Side-chain swaps in a nanobody against TusB

The target was the sulfurtransferase TusB from Gammaproteobacteria: MILHTVNKPPSHAALSDCLAVMASDDLMLLIEDGVYCLHEVSGDSRVHVLTPDLEARGLWDRLPAELTAVDYAGFVGLCTRVNKIKTWA

The starting nanobody, numbered sequentially along its chain, was: QVQLVESGGGLVRTGGSLRLSCAASGSILSTNRVKWYRQAPGLQREWIATIAKDGKTEYASSVEGRFTGSRENEETVYLYLNNLEPEDTAVYYCEVLVRSTASLYWGQGTQVTVSS

Backbone model:
Amino acid sequence: MILHTVNKPPSHAALSDCLAVMASDDLMLLIEDGVYCLHEVSGDSRVHVLTPDLEARGLWDRLPAELTAVDYAGFVGLCTRVNKIKTWA
Amino acid sequence: QVQLVESGGGLVRTGGSLRLSCAASGSILSTNRVKWYRQAPGLQREWIATIAKDGKTEYASSVEGRFTGSRENEETVYLYLNNLEPEDTAVYYCEVLVRSTASLYWGQGTQVTVSS
Repeated sequence: MILHTVNKPPSHAALSDCLAVMASDDLMLLIEDGVYCLHEVSGDSRVHVLTPDLEARGLWDRLPAELTAVDYAGFVGLCTRVNKIKTWA
Repeated sequence: QVQLVESGGGLVRTGGSLRLSCAASGSILSTNRVKWYRQAPGLQREWIATIAKDGKTEYASSVEGRFTGSRENEETVYLYLNNLEPEDTAVYYCEVLVRSTASLYWGQGTQVTVSS
């Protein structure tokens, strides 16, 4: 189980490259500018979004209903559950 | 200090109904979106419903048409569970996303058990 972090907006290849290789039991976390990808992946149950980065970018009210959010404590929780963390920048 | 309390779970037969409650003091539920999740033994939490600040609701396809979320008042949100099936057996959680701290809070959950 790998936690994939995406920190680039949808205009960057990071999201598409990550999706091409993630296993079905892997997790994704959108962080920093990666939170702008939220509508591209809202239907994927593997995907999470970091709430401080949503708020900092004015996206709080744009969070899709089905997309799971985590705060910093939740981010730490995800990190403790996986074997490896891979960054897509 | 945010404390969410889910209640209203229990044992029902297939086809039965329950009303779950999510309660918190103050204005935290009325000023923020509230989500419902459930977790069956050995499975990951499953998103099932979102209730926006303005009362608009959205549902997972697995429960749409059977479950209804609503805001009762400043301190209480309901989830009505209808036409229950054994696969609906789970612990049900409400979650509030608090904008002012960018934090999430969960209750301890309420058990729903549906017998055949």

All structures and effects on binding were predicted from modelled interfaces, and none was measured.

Round 1. The first swaps were T50H/A102L. In the binder, T50 of CDR2 lay against target A65 and hydrogen-bonded to its backbone, while A102 of CDR3 touched target T51 and P52. Predicted affinity increased, and this design became the reference. H50 kept the contact without the hydrogen bond. L102 retained a backbone bond to target T51 and spread over P52, E55 and W60, so the longer side chain probably buried more surface, though either swap could have contributed.

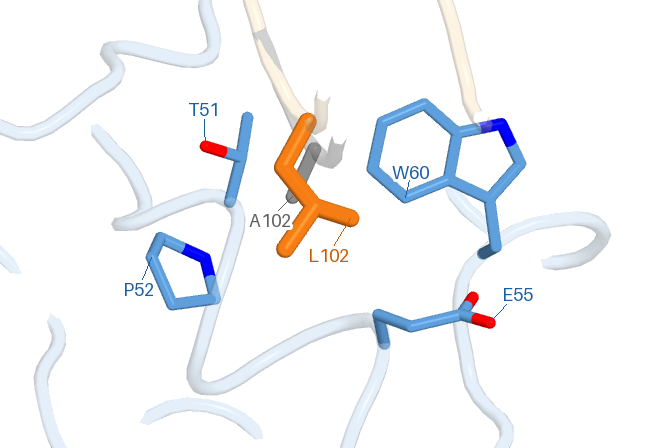
A102L is shown with the old side chain gray, the new one orange, and target T51, P52, E55 and W60 blue. Each close-up shows one of several predicted models, with close polar atoms joined by dashes; some don't hold up in repeat predictions, and the text doesn't count them.

Round 2. S103R/L104N changed two CDR3 neighbors. S103 had grazed target D71, and L104 had covered A69, V70 and D71. Predicted affinity rose, and both swaps were carried forward. R103 formed a salt bridge with target D71, N104 hydrogen-bonded to the A69 backbone, and binder Q44 reached target R81. The new charge pair may have outweighed the lost leucine packing.

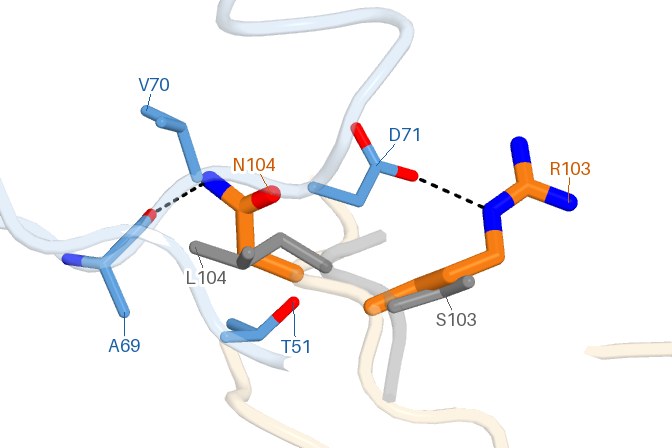
S103R/L104N is shown beside target T51, A69, V70 and D71.

Round 3. Next came H50T/L97I, where H50 had touched target A65 and L97, in CDR3, had rested on target W60 and A69. The pair decreased predicted affinity. T50 recovered its hydrogen bond and I97 kept the same partners, but binder R33 and K53 lost their links to target W60 and D61, respectively. Branching closer to the backbone at 97 may have shifted the fit.

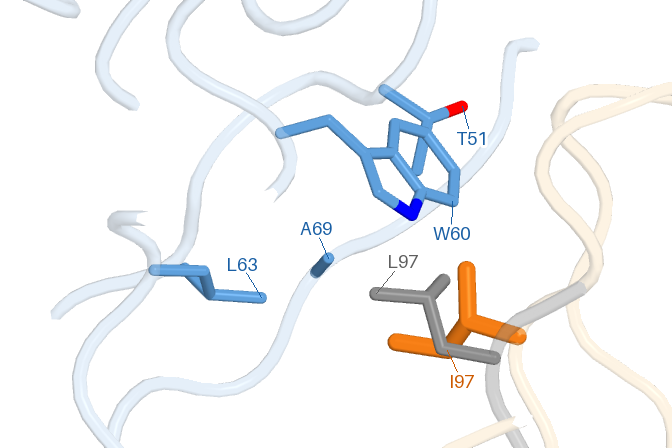
L97I appears among target T51, W60, L63 and A69.

Round 4. E58Y/R99T replaced a CDR2 glutamate touching target A65 and a CDR3 arginine that lay against target W60 while forming salt bridges to E55 and D61. Predicted affinity fell sharply. The binder could not be placed reliably, so its new contacts were unknown. A short, neutral threonine presumably could not serve the two acidic partners.

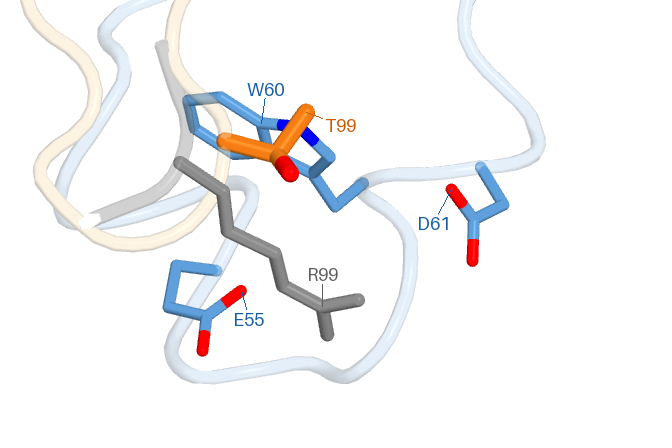
R99T is laid onto the reference's pose, with target E55, W60 and D61.

Round 5. In R33F/V98F, the CDR1 arginine had bonded to the backbone of target W60 and paired with D61, whereas V98 of CDR3 had only brushed W60. There was a large decrease in predicted affinity. F33 found no lasting partner, F98 remained marginal, and binder K53 lost its bridge to target D61. The likely cost was a phenyl ring's inability to replace arginine's charge and hydrogen bonds.

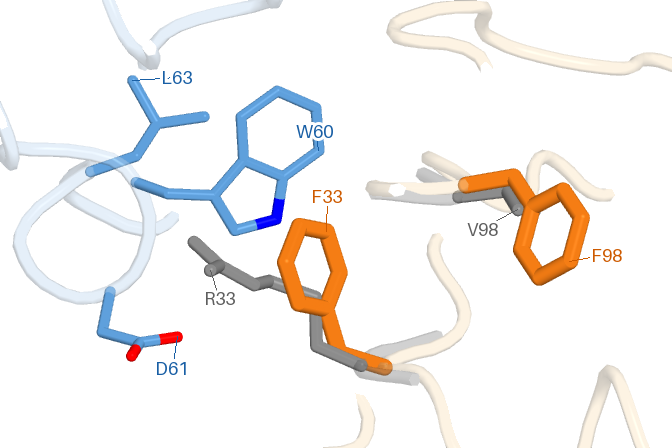
R33F/V98F is drawn with target W60, D61 and L63.

Round 6. K53S/N104W exchanged the CDR2 lysine paired with target D61 and the asparagine bonded to the target's A69 backbone. Predicted affinity dropped steeply, and no dependable binding arrangement emerged. Tryptophan may have been too bulky at 104, although its effect could not be separated from removing the lysine.

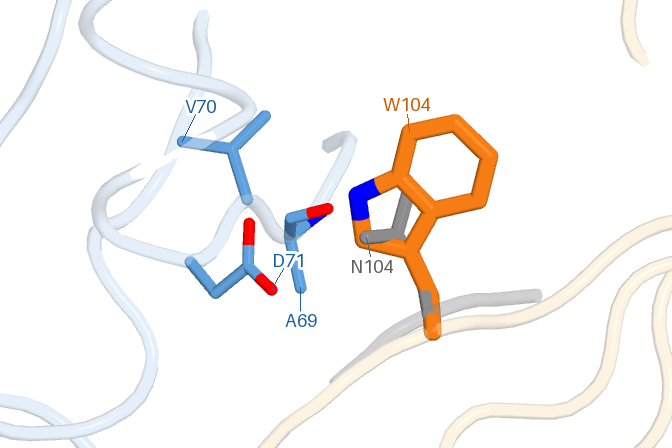
N104W is shown near target A69, V70 and D71.

Round 7. L97F/R99K altered two residues on target W60, the leucine also touching A69 and the arginine bridging E55 and D61. The result was much lower predicted affinity, with the binder's position uncertain. Lysine kept the charge but perhaps lacked the reach and flat, multiply bonding tip of arginine. Phenylalanine could also have crowded the site.

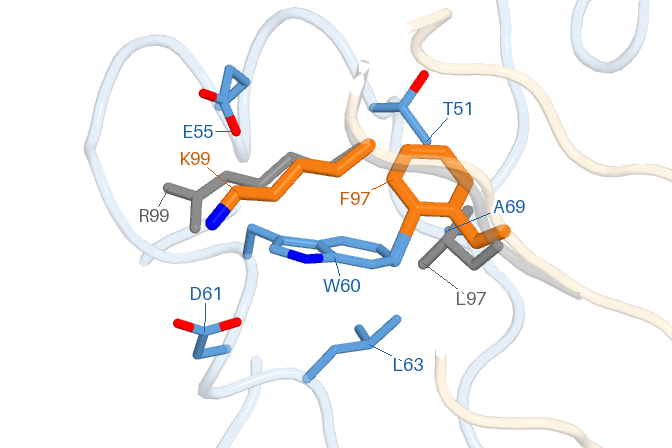
L97F/R99K appears with target T51, E55, W60, D61, L63 and A69.

Round 8. The swaps were K56T/N104V. K56 in CDR2 had no consistent partner, and N104 bonded to the backbone of target A69. Predicted affinity increased, making this the new reference. T56 stayed out of steady contact, while V104 settled against target V70 and D71 and made a backbone hydrogen bond to D71. Binder L102 regained target P52, though binder K53 lost its salt bridge. Compact nonpolar packing at 104 seemed the likelier source of the gain.

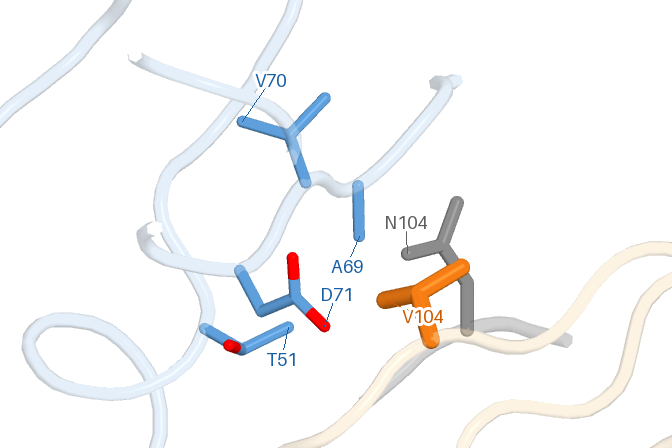
N104V is drawn beside target T51, A69, V70 and D71.

Round 9. H50S/L102N replaced the histidine on target A65 and the leucine spanning target P52, E55 and W60. Predicted affinity went down. S50 scarcely reached A65, while N102 kept all of leucine's partners. Binder R33 lost its bond to target W60, and binder L97 left A69. A smaller residue at 50 and a polar one at 102 probably buried less nonpolar surface.

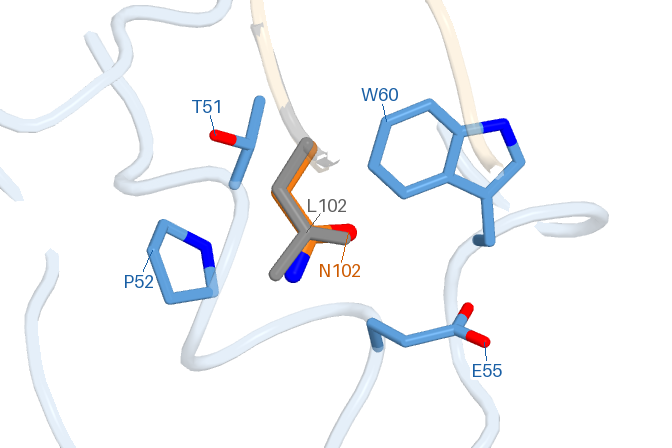
L102N is shown against target T51, P52, E55 and W60.

Round 10. With E58W/V104Y, aromatic rings replaced the glutamate on target A65 and the valine on target V70 and D71. Predicted affinity decreased greatly, and the complex could not be modelled with confidence. As in round 6, a large ring at 104 may not have fitted, but bulk at 58 was also suspect.

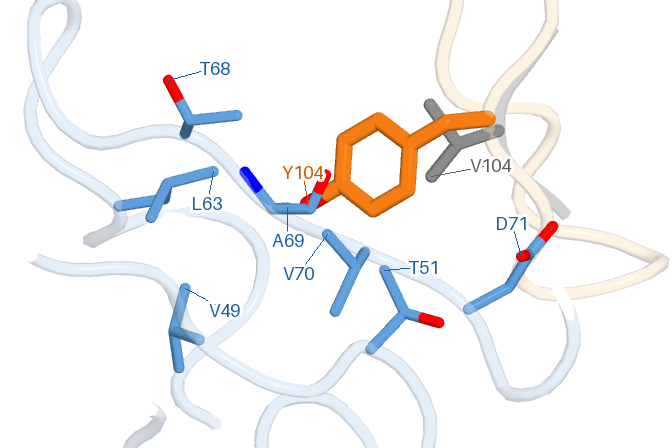
V104Y is laid onto the reference's pose, near target residues including T51, A69, V70 and D71.

Round 11. H50T/R99S changed the histidine touching target A65 and the arginine engaging target E55, W60 and D61. A steep fall in predicted affinity followed. T50 again bonded to the A65 backbone, but S99 touched only W60, and binder E58 sat near the similarly negative target E66. Losing both salt bridges was probably the main penalty.

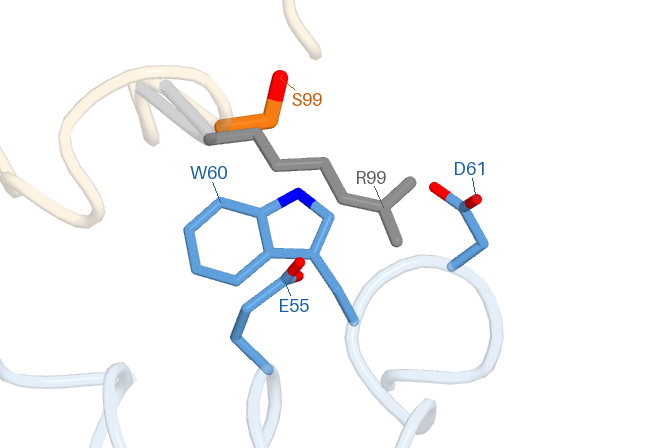
R99S appears beside target E55, W60 and D61.

Round 12. R99W/L102P swapped two residues lying against target E55 and W60, with R99 also bridging to D61 and the L102 backbone bonding to T51. Predicted affinity was far below the reference, and no trustworthy placement was found. Tryptophan could supply no salt bridge, and proline may have distorted the CDR3 backbone.

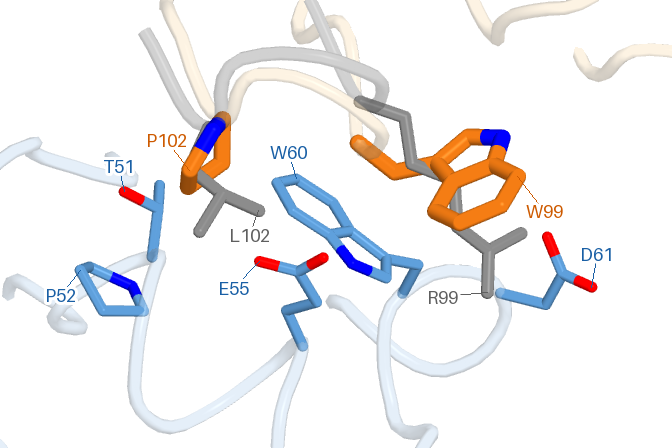
R99W/L102P is drawn with target T51, P52, E55, W60 and D61.

Round 13. In E95Y/L97N, the CDR3 glutamate had only skimmed target T68 and A69, and the leucine had contacted W60 and A69. Predicted affinity was essentially unchanged, so the reference stayed. Y95 leaned on target T68 and bonded to the A69 backbone, while N97 kept only W60. Binder W47 and E58 each lost an interaction with target A65. Gains and losses may have cancelled.

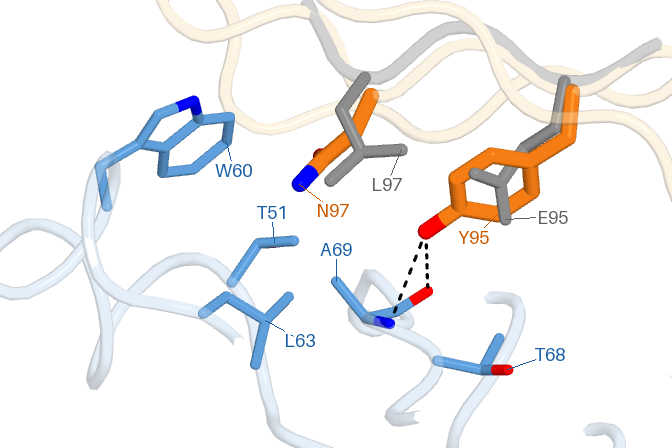
E95Y/L97N is shown among target T51, W60, L63, T68 and A69.

Round 14. L97Q/V104S put polar groups in place of the leucine on target W60 and A69 and the valine on target V70 and D71. This lowered predicted affinity substantially. Q97 kept both partners, S104 traded valine's contacts for a bond to the A69 backbone, and binder R33 lost its bond to target L63. The polar replacements probably compensated poorly for two hydrophobic contacts.

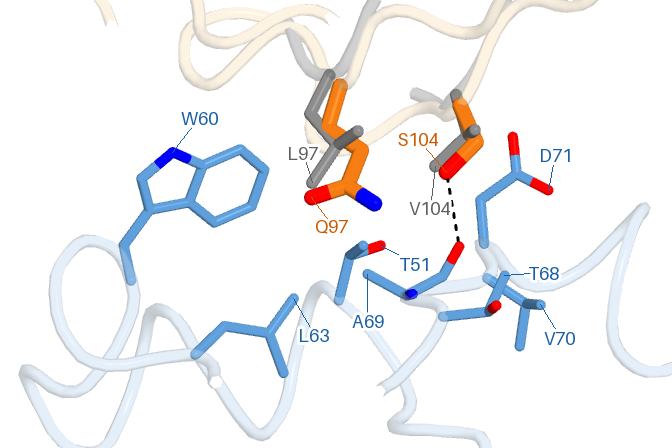
L97Q/V104S appears with target residues including W60, L63, A69, V70 and D71.

Round 15. R99S/V104S replaced the arginine bridging target E55 and D61 and the valine against target V70 and D71. Predicted affinity decreased heavily. S99 retained only target W60, and S104 bonded to the A69 backbone. Binder K53 regained its bridge to target D61, which apparently could not offset the losses.

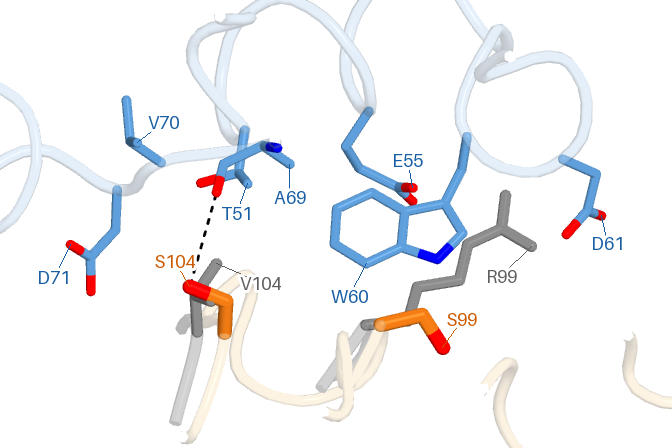
R99S/V104S is drawn with target T51, E55, W60, D61, A69, V70 and D71.

Round 16. R99H/L102R changed the arginine paired with target E55 and D61 and the leucine covering target P52, E55 and W60. Predicted affinity decreased. H99 touched W60 and hydrogen-bonded to E55, while R102 kept leucine's partners but formed no salt bridge. Positive charge therefore seemed to need precise placement, beyond simply being in the loop.

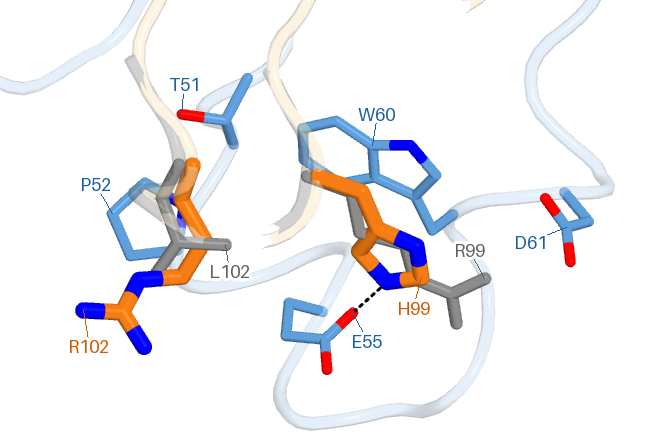
R99H/L102R is shown beside target T51, P52, E55, W60 and D61.

The best design was the reference from round 8, carrying T50H/K56T/A102L/S103R/L104V, with predicted affinity far above that of the start: QVQLVESGGGLVRTGGSLRLSCAASGSILSTNRVKWYRQAPGLQREWIAHIAKDGTTEYASSVEGRFTGSRENEETVYLYLNNLEPEDTAVYYCEVLVRSTLRVYWGQGTQVTVSS

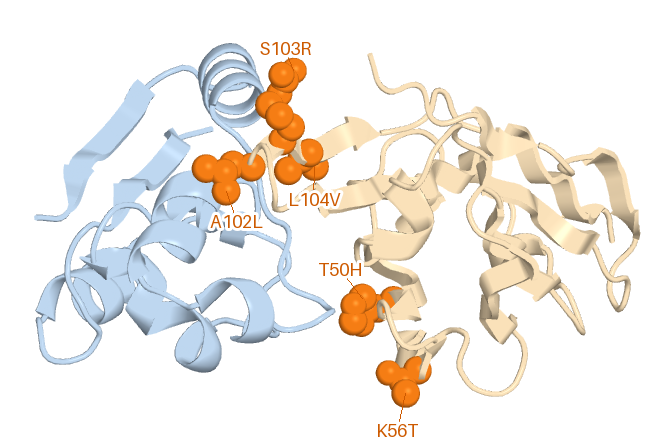
The whole final complex is shown with the target pale blue, the binder pale orange, and side chains that differ from the start as orange spheres.

Against TusB, the predictions favored well-placed arginines alongside moderately sized hydrophobic side chains. Binder R99 bridged target E55 and D61 while resting on W60, binder R33 bonded to the target backbone at W60 and L63, and binder R103 paired with target D71. Leucines at binder positions 97 and 102 contacted target W60, valine at 104 suited target V70 and D71, and histidine at 50 covered target A65. Binder K35, Y37 and W47 held the target's A65 to T68 stretch but were never varied.

The predictions disfavored designs that replaced binder R33 or R99, even with lysine at 99, as well as those with large rings at 58 or 104, serine at 104, a smaller residue at 50, or asparagine, arginine or proline at 102. Because every round paired two swaps, each of these single-position preferences remained an inference.